User: How does a nanobody grip a surface where aromatic and aliphatic side chains, which favor burial, lie among charged ones, which favor water? The target is a bacterial HicB family protein, possibly just one domain of it.

Target: MLKKYTLLYWQDGKWLVGRLRERSDVFSQGKTLSELESNIQEALSLMEDTDFENLPAGFKIKEMTVETQ

Starting nanobody: QVQLQESGGGLVQAGGSLRLSCAASGRTVNDYAMGWFRQAPGKEREFVATVLKGTSTTVYADFVKGRFTLSRDNAKNMVYLQMNSLKPEDTAVYYCGASSLKSALVGPSSYDYWGQGTQVTVSS

The two are predicted to dock like this:
């Protein structure tokens, strides 16, 4: 399933740095925007894999919509 | 290969401040992402803050934002963690780590080099 994320990025010295608005624990850097985007995708993928490592076999996934205040 | 040594820990009352230092030798700290982690007894090593390699861009764990400030001094090859408004739950051994990676820096497994740790104890 494809998900949309918002990349917040800026220049810091010789590096472009960025983080996801939706995931404050996903951030990286690159020499170009393309490299930054690739590194962000790698970081997000690794964290999503880690999120599932300690689950019992046969776990199930269901998307749900909730109302928040 | 870089070697790291933390200092500056100690006993402080709640609401107080401490400044932790991480001295590096062998390589310049600017070549690494430099991070601080902490570990309380019976808990896993927890991300506190990191500065991205070659930059002044810092990222903080949600629980410490606003109270702690990480900085890097390339001329002295030092990294600092200024900790203000300390709480008893901040009591832990604090570790300085260095990573050659650009991603996944909230995870302790991303850091290849570690100091020995410095104890911070915050009394209520």
């Amino acid at each position: 399933m494809l998900k949309k994320y918002t990349l917040l990025y800026w220049q810091d010295g010789k590096w472009l740095v960025g983080r996801l608005r939706e995931r404050s624990d996903v951030f990286s850097q690159g020499k170009t925007l393309s490299e930054l985007e690739s590194n962000i995708q790698e970081a997000l993928s690794l964290m999503e894999d880690t999120d599932f490592e300690n689950l019992p076999a046969g776990f199930k996934i269901k998307e749900m919509t909730v109302e928040t205040q | 290969q870089v070697q790291l040594q933390e200092s500056g820990g100690g006993l402080v009352q709640a609401g107080g401040s401490l400044r932790l230092s991480c001295a590096a030798s062998g390589r310049t700290v600017n070549d690494y992402a430099m991070g601080w982690f902490r570990q309380a007894p019976g808990k896993e090593r927890e991300f506190v803050a990191t500065v991205l390699k070659g930059t002044s861009t810092t990222v903080y764990a949600d629980f410490v934002k606003g109270r702690f400030t990480l900085s890097r001094d390339n001329a002295k090859n030092m990294v600092y963690l200024q900790m203000n408004s300390l709480k008893p739950e901040d009591t832990a051994v604090y570790y300085c780590g260095a990573s050659s990676l650009k991603s996944a820096l909230v995870g302790p497994s991303s850091y290849d080099y570690w100091g020995q740790g410095t104890q911070v104890t915050v009394s209520s």

Expert: It has to cover the greasy patches while compensating polar groups for the water they lose. Here CDR2 and CDR3 meet target strands carrying D12, W15, V17, F27 and Q29, beside a helical stretch with E35 and E42. Numbering is sequential along each chain, with no antibody scheme. All structures and binding effects come from computational prediction, and none is measured.

User: The binder's G54, in CDR2, only grazes the target's W15. Following G54L, how does binding compare with the start?

Expert: It is predicted to be far worse. No reliable pose emerges, so the contacts cannot say why. Leucine may fit this spot poorly in the starting loop.

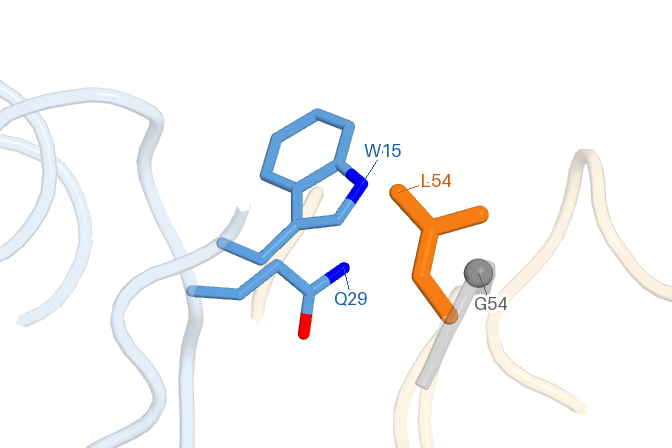
G54L near W15 and Q29, with the old side chain gray, the new one orange and target residues blue. Each close-up shows one of several predicted models, with close polar atoms joined by dashes; a bond that most other predictions lack is treated as absent in the text.

User: In CDR2, L52 rests against the target's V17, F27 and Q29, and V59 against F27. Does L52Y+V59L retain, exceed or fall short of the starting binding?

Expert: It falls far short in the prediction, with no dependable placement. Both edits add bulk around F27 and may crowd it, but their effects cannot be separated.

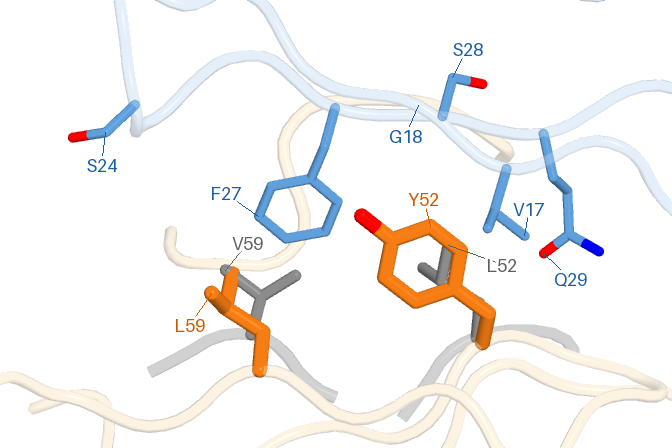
L52Y+V59L with target residues including V17, F27 and Q29.

User: Would I regret ordering L52G, which removes the side chain lying on V17, F27 and Q29?

Expert: Probably, since predicted binding gets much worse and the pose is again uncertain. Glycine presumably leaves that hydrophobic patch uncovered and loosens the loop. The start remains the current lead.

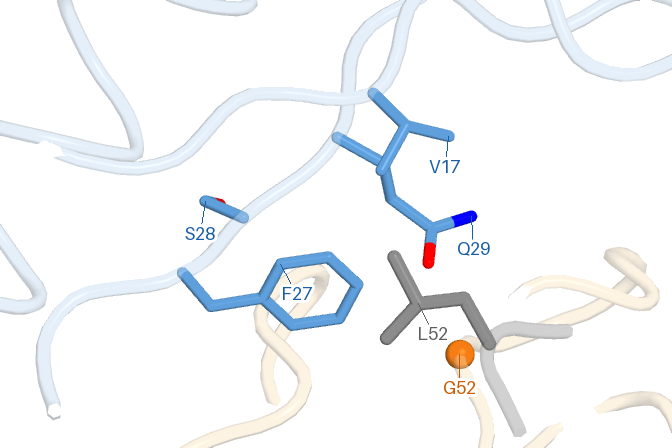
L52G beside the target's V17, F27, S28 and Q29.

User: If I introduce G54K at the glycine skimming W15, does binding go down?

Expert: Yes, it is predicted to drop sharply. Lysine can lie along an aromatic ring, but no trustworthy complex forms here, and the cause is unclear.

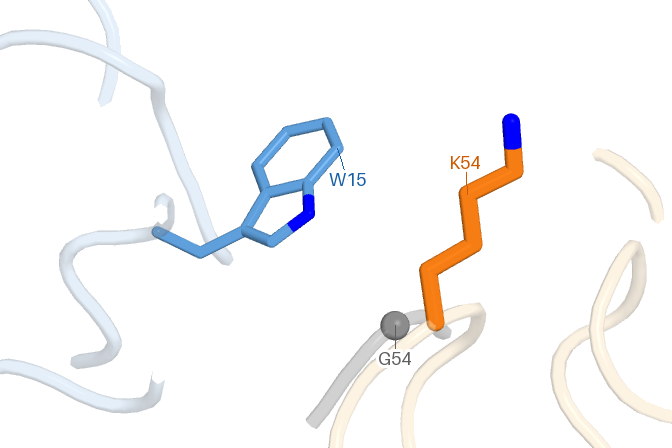
G54K next to the target's W15.

User: K102 in CDR3 leans on the target's W15 and Q29, hydrogen-bonds through its backbone to S28 and forms a salt bridge with E35. How does K102L compare?

Expert: It is predicted to bind better and becomes the current lead. Leucine keeps the packing and backbone bond but gives up E35, while the binder's K53 gains packing and a backbone hydrogen bond with W15. A nonpolar side chain beside tryptophan likely outweighs a salt bridge that costs lysine some of its water.

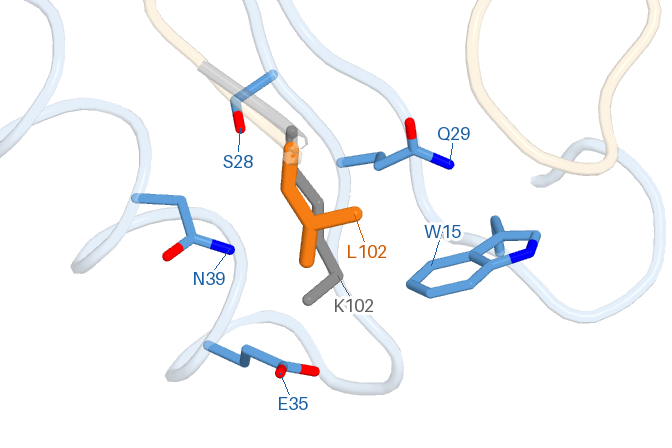
K102L among the target's W15, S28, Q29, E35 and N39.

User: S110 in CDR3 has no lasting target contact. Does S110R retain, exceed or fall short of the current lead?

Expert: It exceeds it in modelled binding and is carried forward with K102L. Arginine forms a salt bridge with the target's E42, and the binder's A104 now settles against A43. The long, positive side chain probably tethers CDR3 to a helix that serine could not reach.

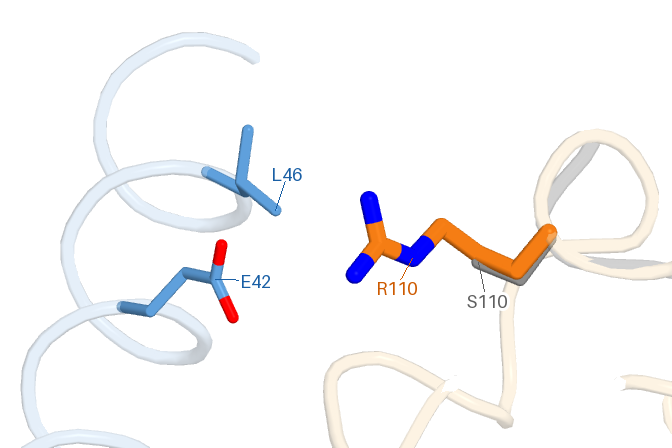
S110R near the target's E42 and L46.

User: V59 touches F27, and R110 pairs with E42. Is V59Y+R110Y an order I'd regret?

Expert: Probably, as computed binding gets worse. Y59 contacts the target's R19 and F27 and hydrogen-bonds to the G18 backbone, while Y110 lies against L46. However, the E42 salt bridge and the A104 contact with A43 disappear. Those losses may outweigh the gains, though neither edit is isolated.

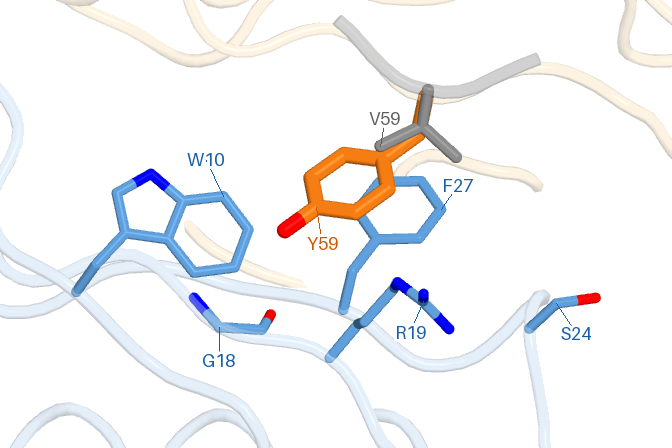
V59Y with target residues including G18, R19 and F27.

User: T57 in CDR2 hydrogen-bonds to the target's D12 through backbone and side chain, and touches V17. V59 sits on F27. Does binding go down with T57H+V59Y?

Expert: Yes, steeply, by prediction. H57 lies against W10 and V17 but loses its bonds to D12, while Y59 keeps F27. Stranding the aspartate is a plausible cause, but V59Y is in both of these weaker mutants and may contribute.

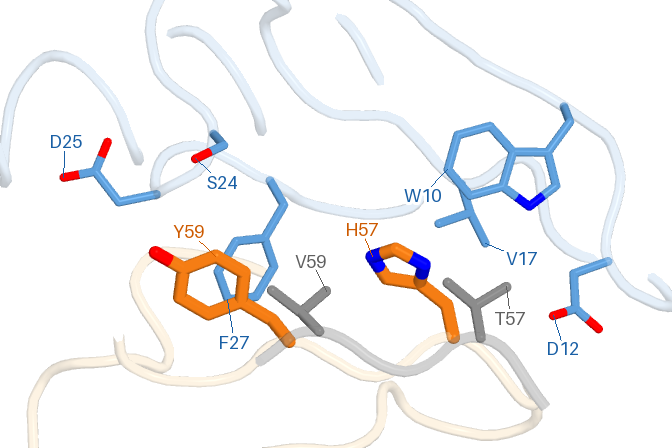
T57H+V59Y with target residues including W10, D12, V17 and F27.

User: V106 in CDR3 contacts the target's D25 and F27. How does V106T compare with the current lead?

Expert: Predicted binding is comparable, so the lead stands. Threonine keeps F27 and lets go of D25. Its branched shape resembles valine's, which probably preserves the useful packing.

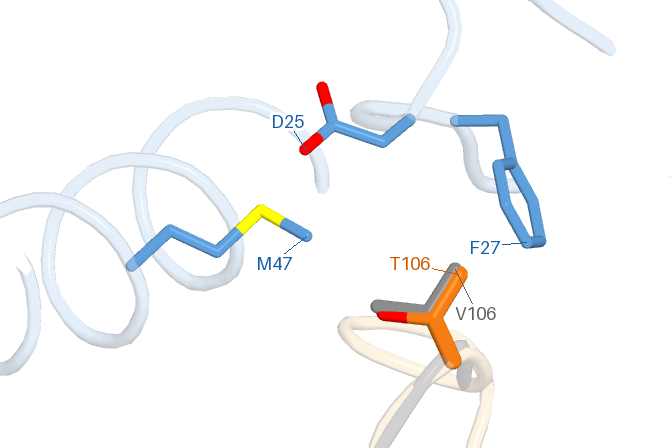
V106T beside the target's D25, F27 and M47.

User: S56 in CDR2 bonds to D12 through both backbone and hydroxyl. Does S56Y retain, exceed or fall short of the lead's binding?

Expert: It retains it in the prediction and is not adopted. Only the backbone bond survives, which suggests the serine hydroxyl is dispensable while T57 still engages D12.

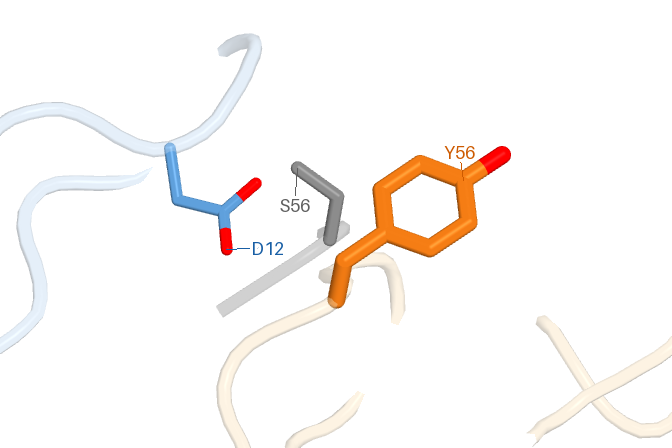
S56Y next to the target's D12.

User: R110 holds the salt bridge to E42. Would I regret R110N?

Expert: Probably, because binding is expected to weaken. Asparagine makes no persistent contact. Elsewhere, the binder loses the S103 hydrogen bond to E42, A104 packing with A43 and K53 packing with W15. Short, neutral asparagine seems unable to steady the interface as arginine does.

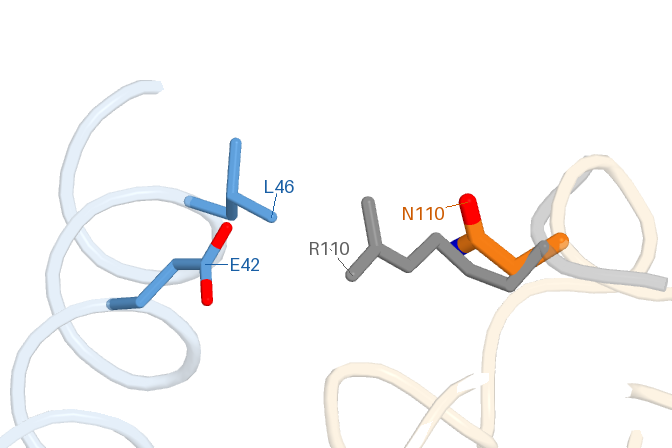
R110N near the target's E42 and L46.

User: G54 brushes W15, and A104 in CDR3 rests on A43. If I introduce G54Q+A104G, does binding go down?

Expert: No, it is predicted to rise, and both edits join the current lead. Q54 hydrogen-bonds to W15, while K53 loses its backbone bond there. G104 only skims A43 and L46, and R110 gains packing against L46.

Glutamine's amide may offer a bond that leucine and lysine did not, or losing the alanine methyl may let CDR3 settle differently. Neither edit can claim the gain alone, and the earlier edits at 54 were made without L102 and R110.

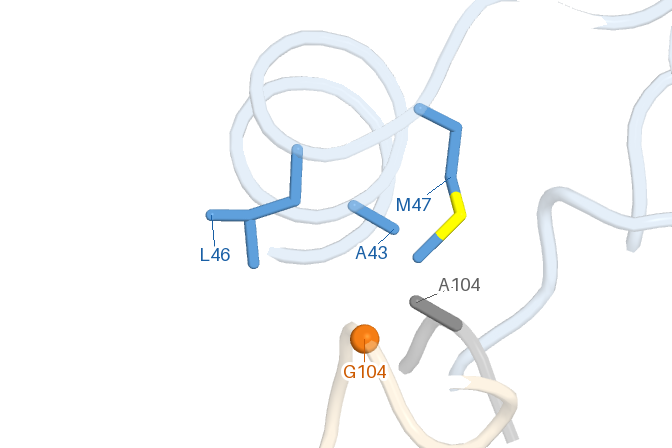
A104G beside the target's A43, L46 and M47.

User: S103 in CDR3 contacts the target's N39 and A43 and hydrogen-bonds to E42 and the N39 backbone. V106 now touches D25, F27 and M47. How does S103T+V106T compare?

Expert: Modelled binding is about equal. T103 fits against N39, E42 and A43 and keeps the E42 bond, but not the one to N39. T106 keeps F27 and M47, and R110 slips off L46. These conservative edits probably preserve enough of the fit.

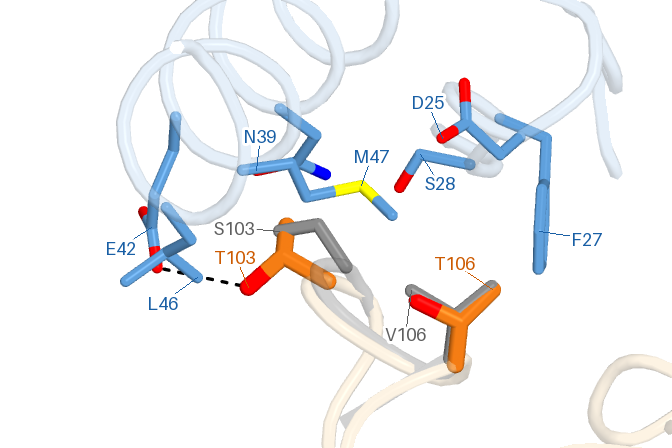
S103T+V106T with target residues including F27, N39, E42 and M47.

User: Take S103T alone, at the serine bonded to N39 and E42. Does it retain, exceed or fall short?

Expert: It retains the lead's predicted binding. Threonine again bonds to E42 and adds packing there, perhaps offsetting the lost N39 bond. K53 packing with W15 and R110 packing with L46 also lapse, at no evident net cost.

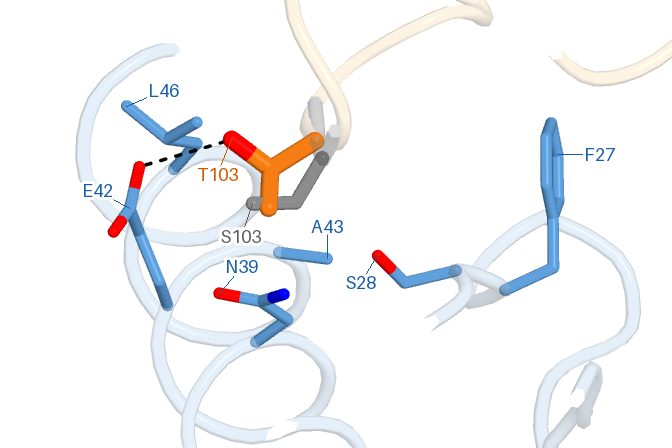
S103T with target residues including N39, E42 and A43.

User: L102 lies against W15 and Q29 with a backbone bond to S28, and S103 bonds to N39 and E42. Would I regret L102N+S103H?

Expert: Probably, as predicted binding is far worse. N102 keeps S28 and Q29 but leaves W15. H103 touches N39, E42 and A43 without hydrogen bonding, and R110 loses its salt bridge. CDR3 seems to lose both hydrophobic and polar support, though each edit's share is unknown.

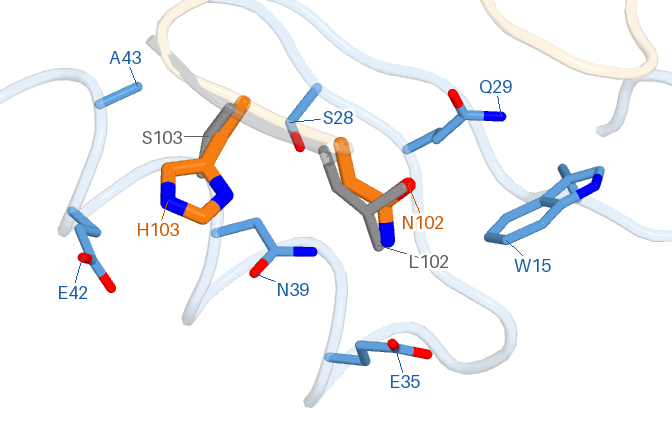
L102N+S103H with target residues including W15, Q29, N39 and E42.

User: In this lead, where V106 meets D25, F27 and M47, does V106T alone lower binding?

Expert: No, it holds steady in the prediction. Threonine stays against F27 and M47, again suggesting that the D25 contact adds little.

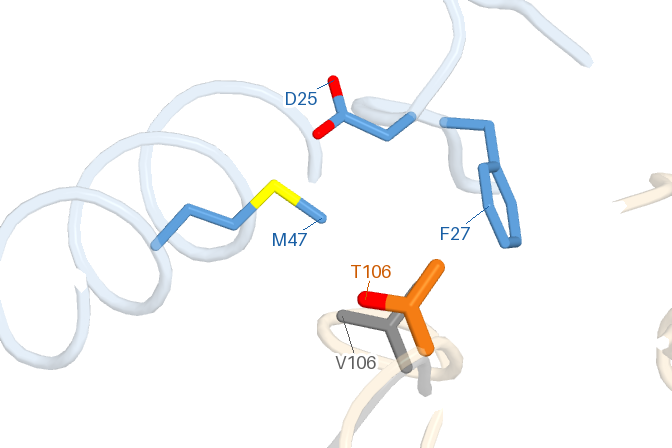
V106T near the target's D25, F27 and M47.

User: K53 in CDR2 lies along W15 and bonds through its backbone to Q29. R110 pairs with E42 and touches L46. How does K53I+R110Y compare?

Expert: It is predicted to bind worse. I53 keeps the Q29 bond but loses W15, and Y110 keeps L46 but loses the salt bridge. The missing charge is a reasonable suspect, given R110N, though this mutant alone cannot establish that.

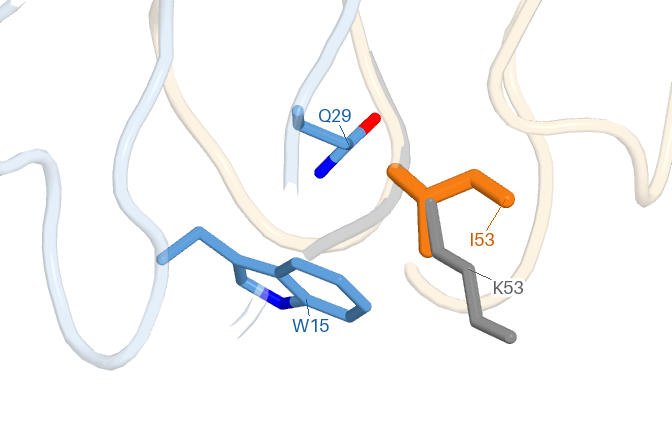
K53I beside the target's W15 and Q29.

User: Does K53I alone, replacing the lysine at W15 and Q29, retain, exceed or fall short of the lead?

Expert: It retains the computed binding and is not adopted. The backbone bond to Q29 persists without the W15 packing, so the lysine side chain seems optional. That points to R110Y as the main liability in the previous pair.

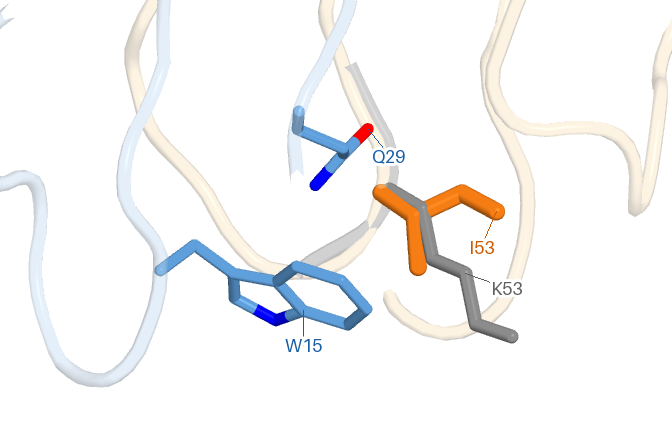
K53I on its own, with the target's W15 and Q29.

User: Which design comes out best, and what does this target want?

Expert: The best carries G54Q+K102L+A104G+S110R. It is predicted to bind far better than the start, with a confidently modelled interface.

Final nanobody: QVQLQESGGGLVQAGGSLRLSCAASGRTVNDYAMGWFRQAPGKEREFVATVLKQTSTTVYADFVKGRFTLSRDNAKNMVYLQMNSLKPEDTAVYYCGASSLLSGLVGPSRYDYWGQGTQVTVSS

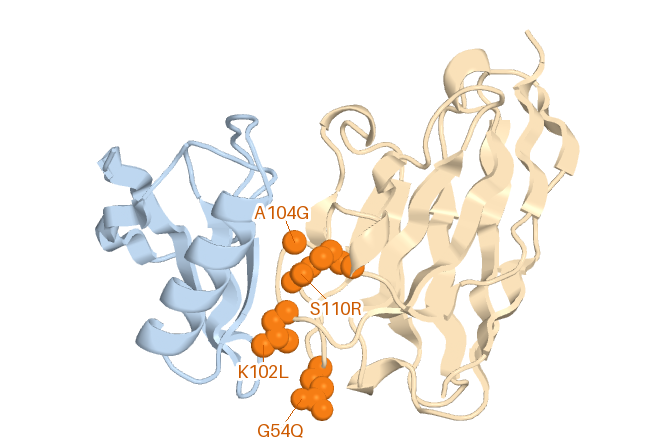
The final complex, with the target pale blue, the binder pale orange and side chains that differ from the start as orange spheres.

The predictions favor hydrophobic cover on the target's strands. Binder L52 spans V17, F27 and Q29, with T50, V59, L105 and V106 also gathered around F27. Leucine at 102 suits W15 better than lysine, even at the cost of the E35 salt bridge.

They also favor well-placed polar partners: arginine at 110 and a small hydroxyl side chain at 103 for the target's E42, and probably threonine at 57 for D12. Q54 and G104 are supported only together. K53I, S56Y, S103T and V106T are tolerated without a predicted gain.

The predictions argue against glycine at 52, asparagine or tyrosine at 110, and leucine or lysine at 54, at least in the starting background. They also disfavor L52Y+V59L, T57H+V59Y and L102N+S103H, each of which disturbs a position that packs against the strands or bonds to an acidic target residue.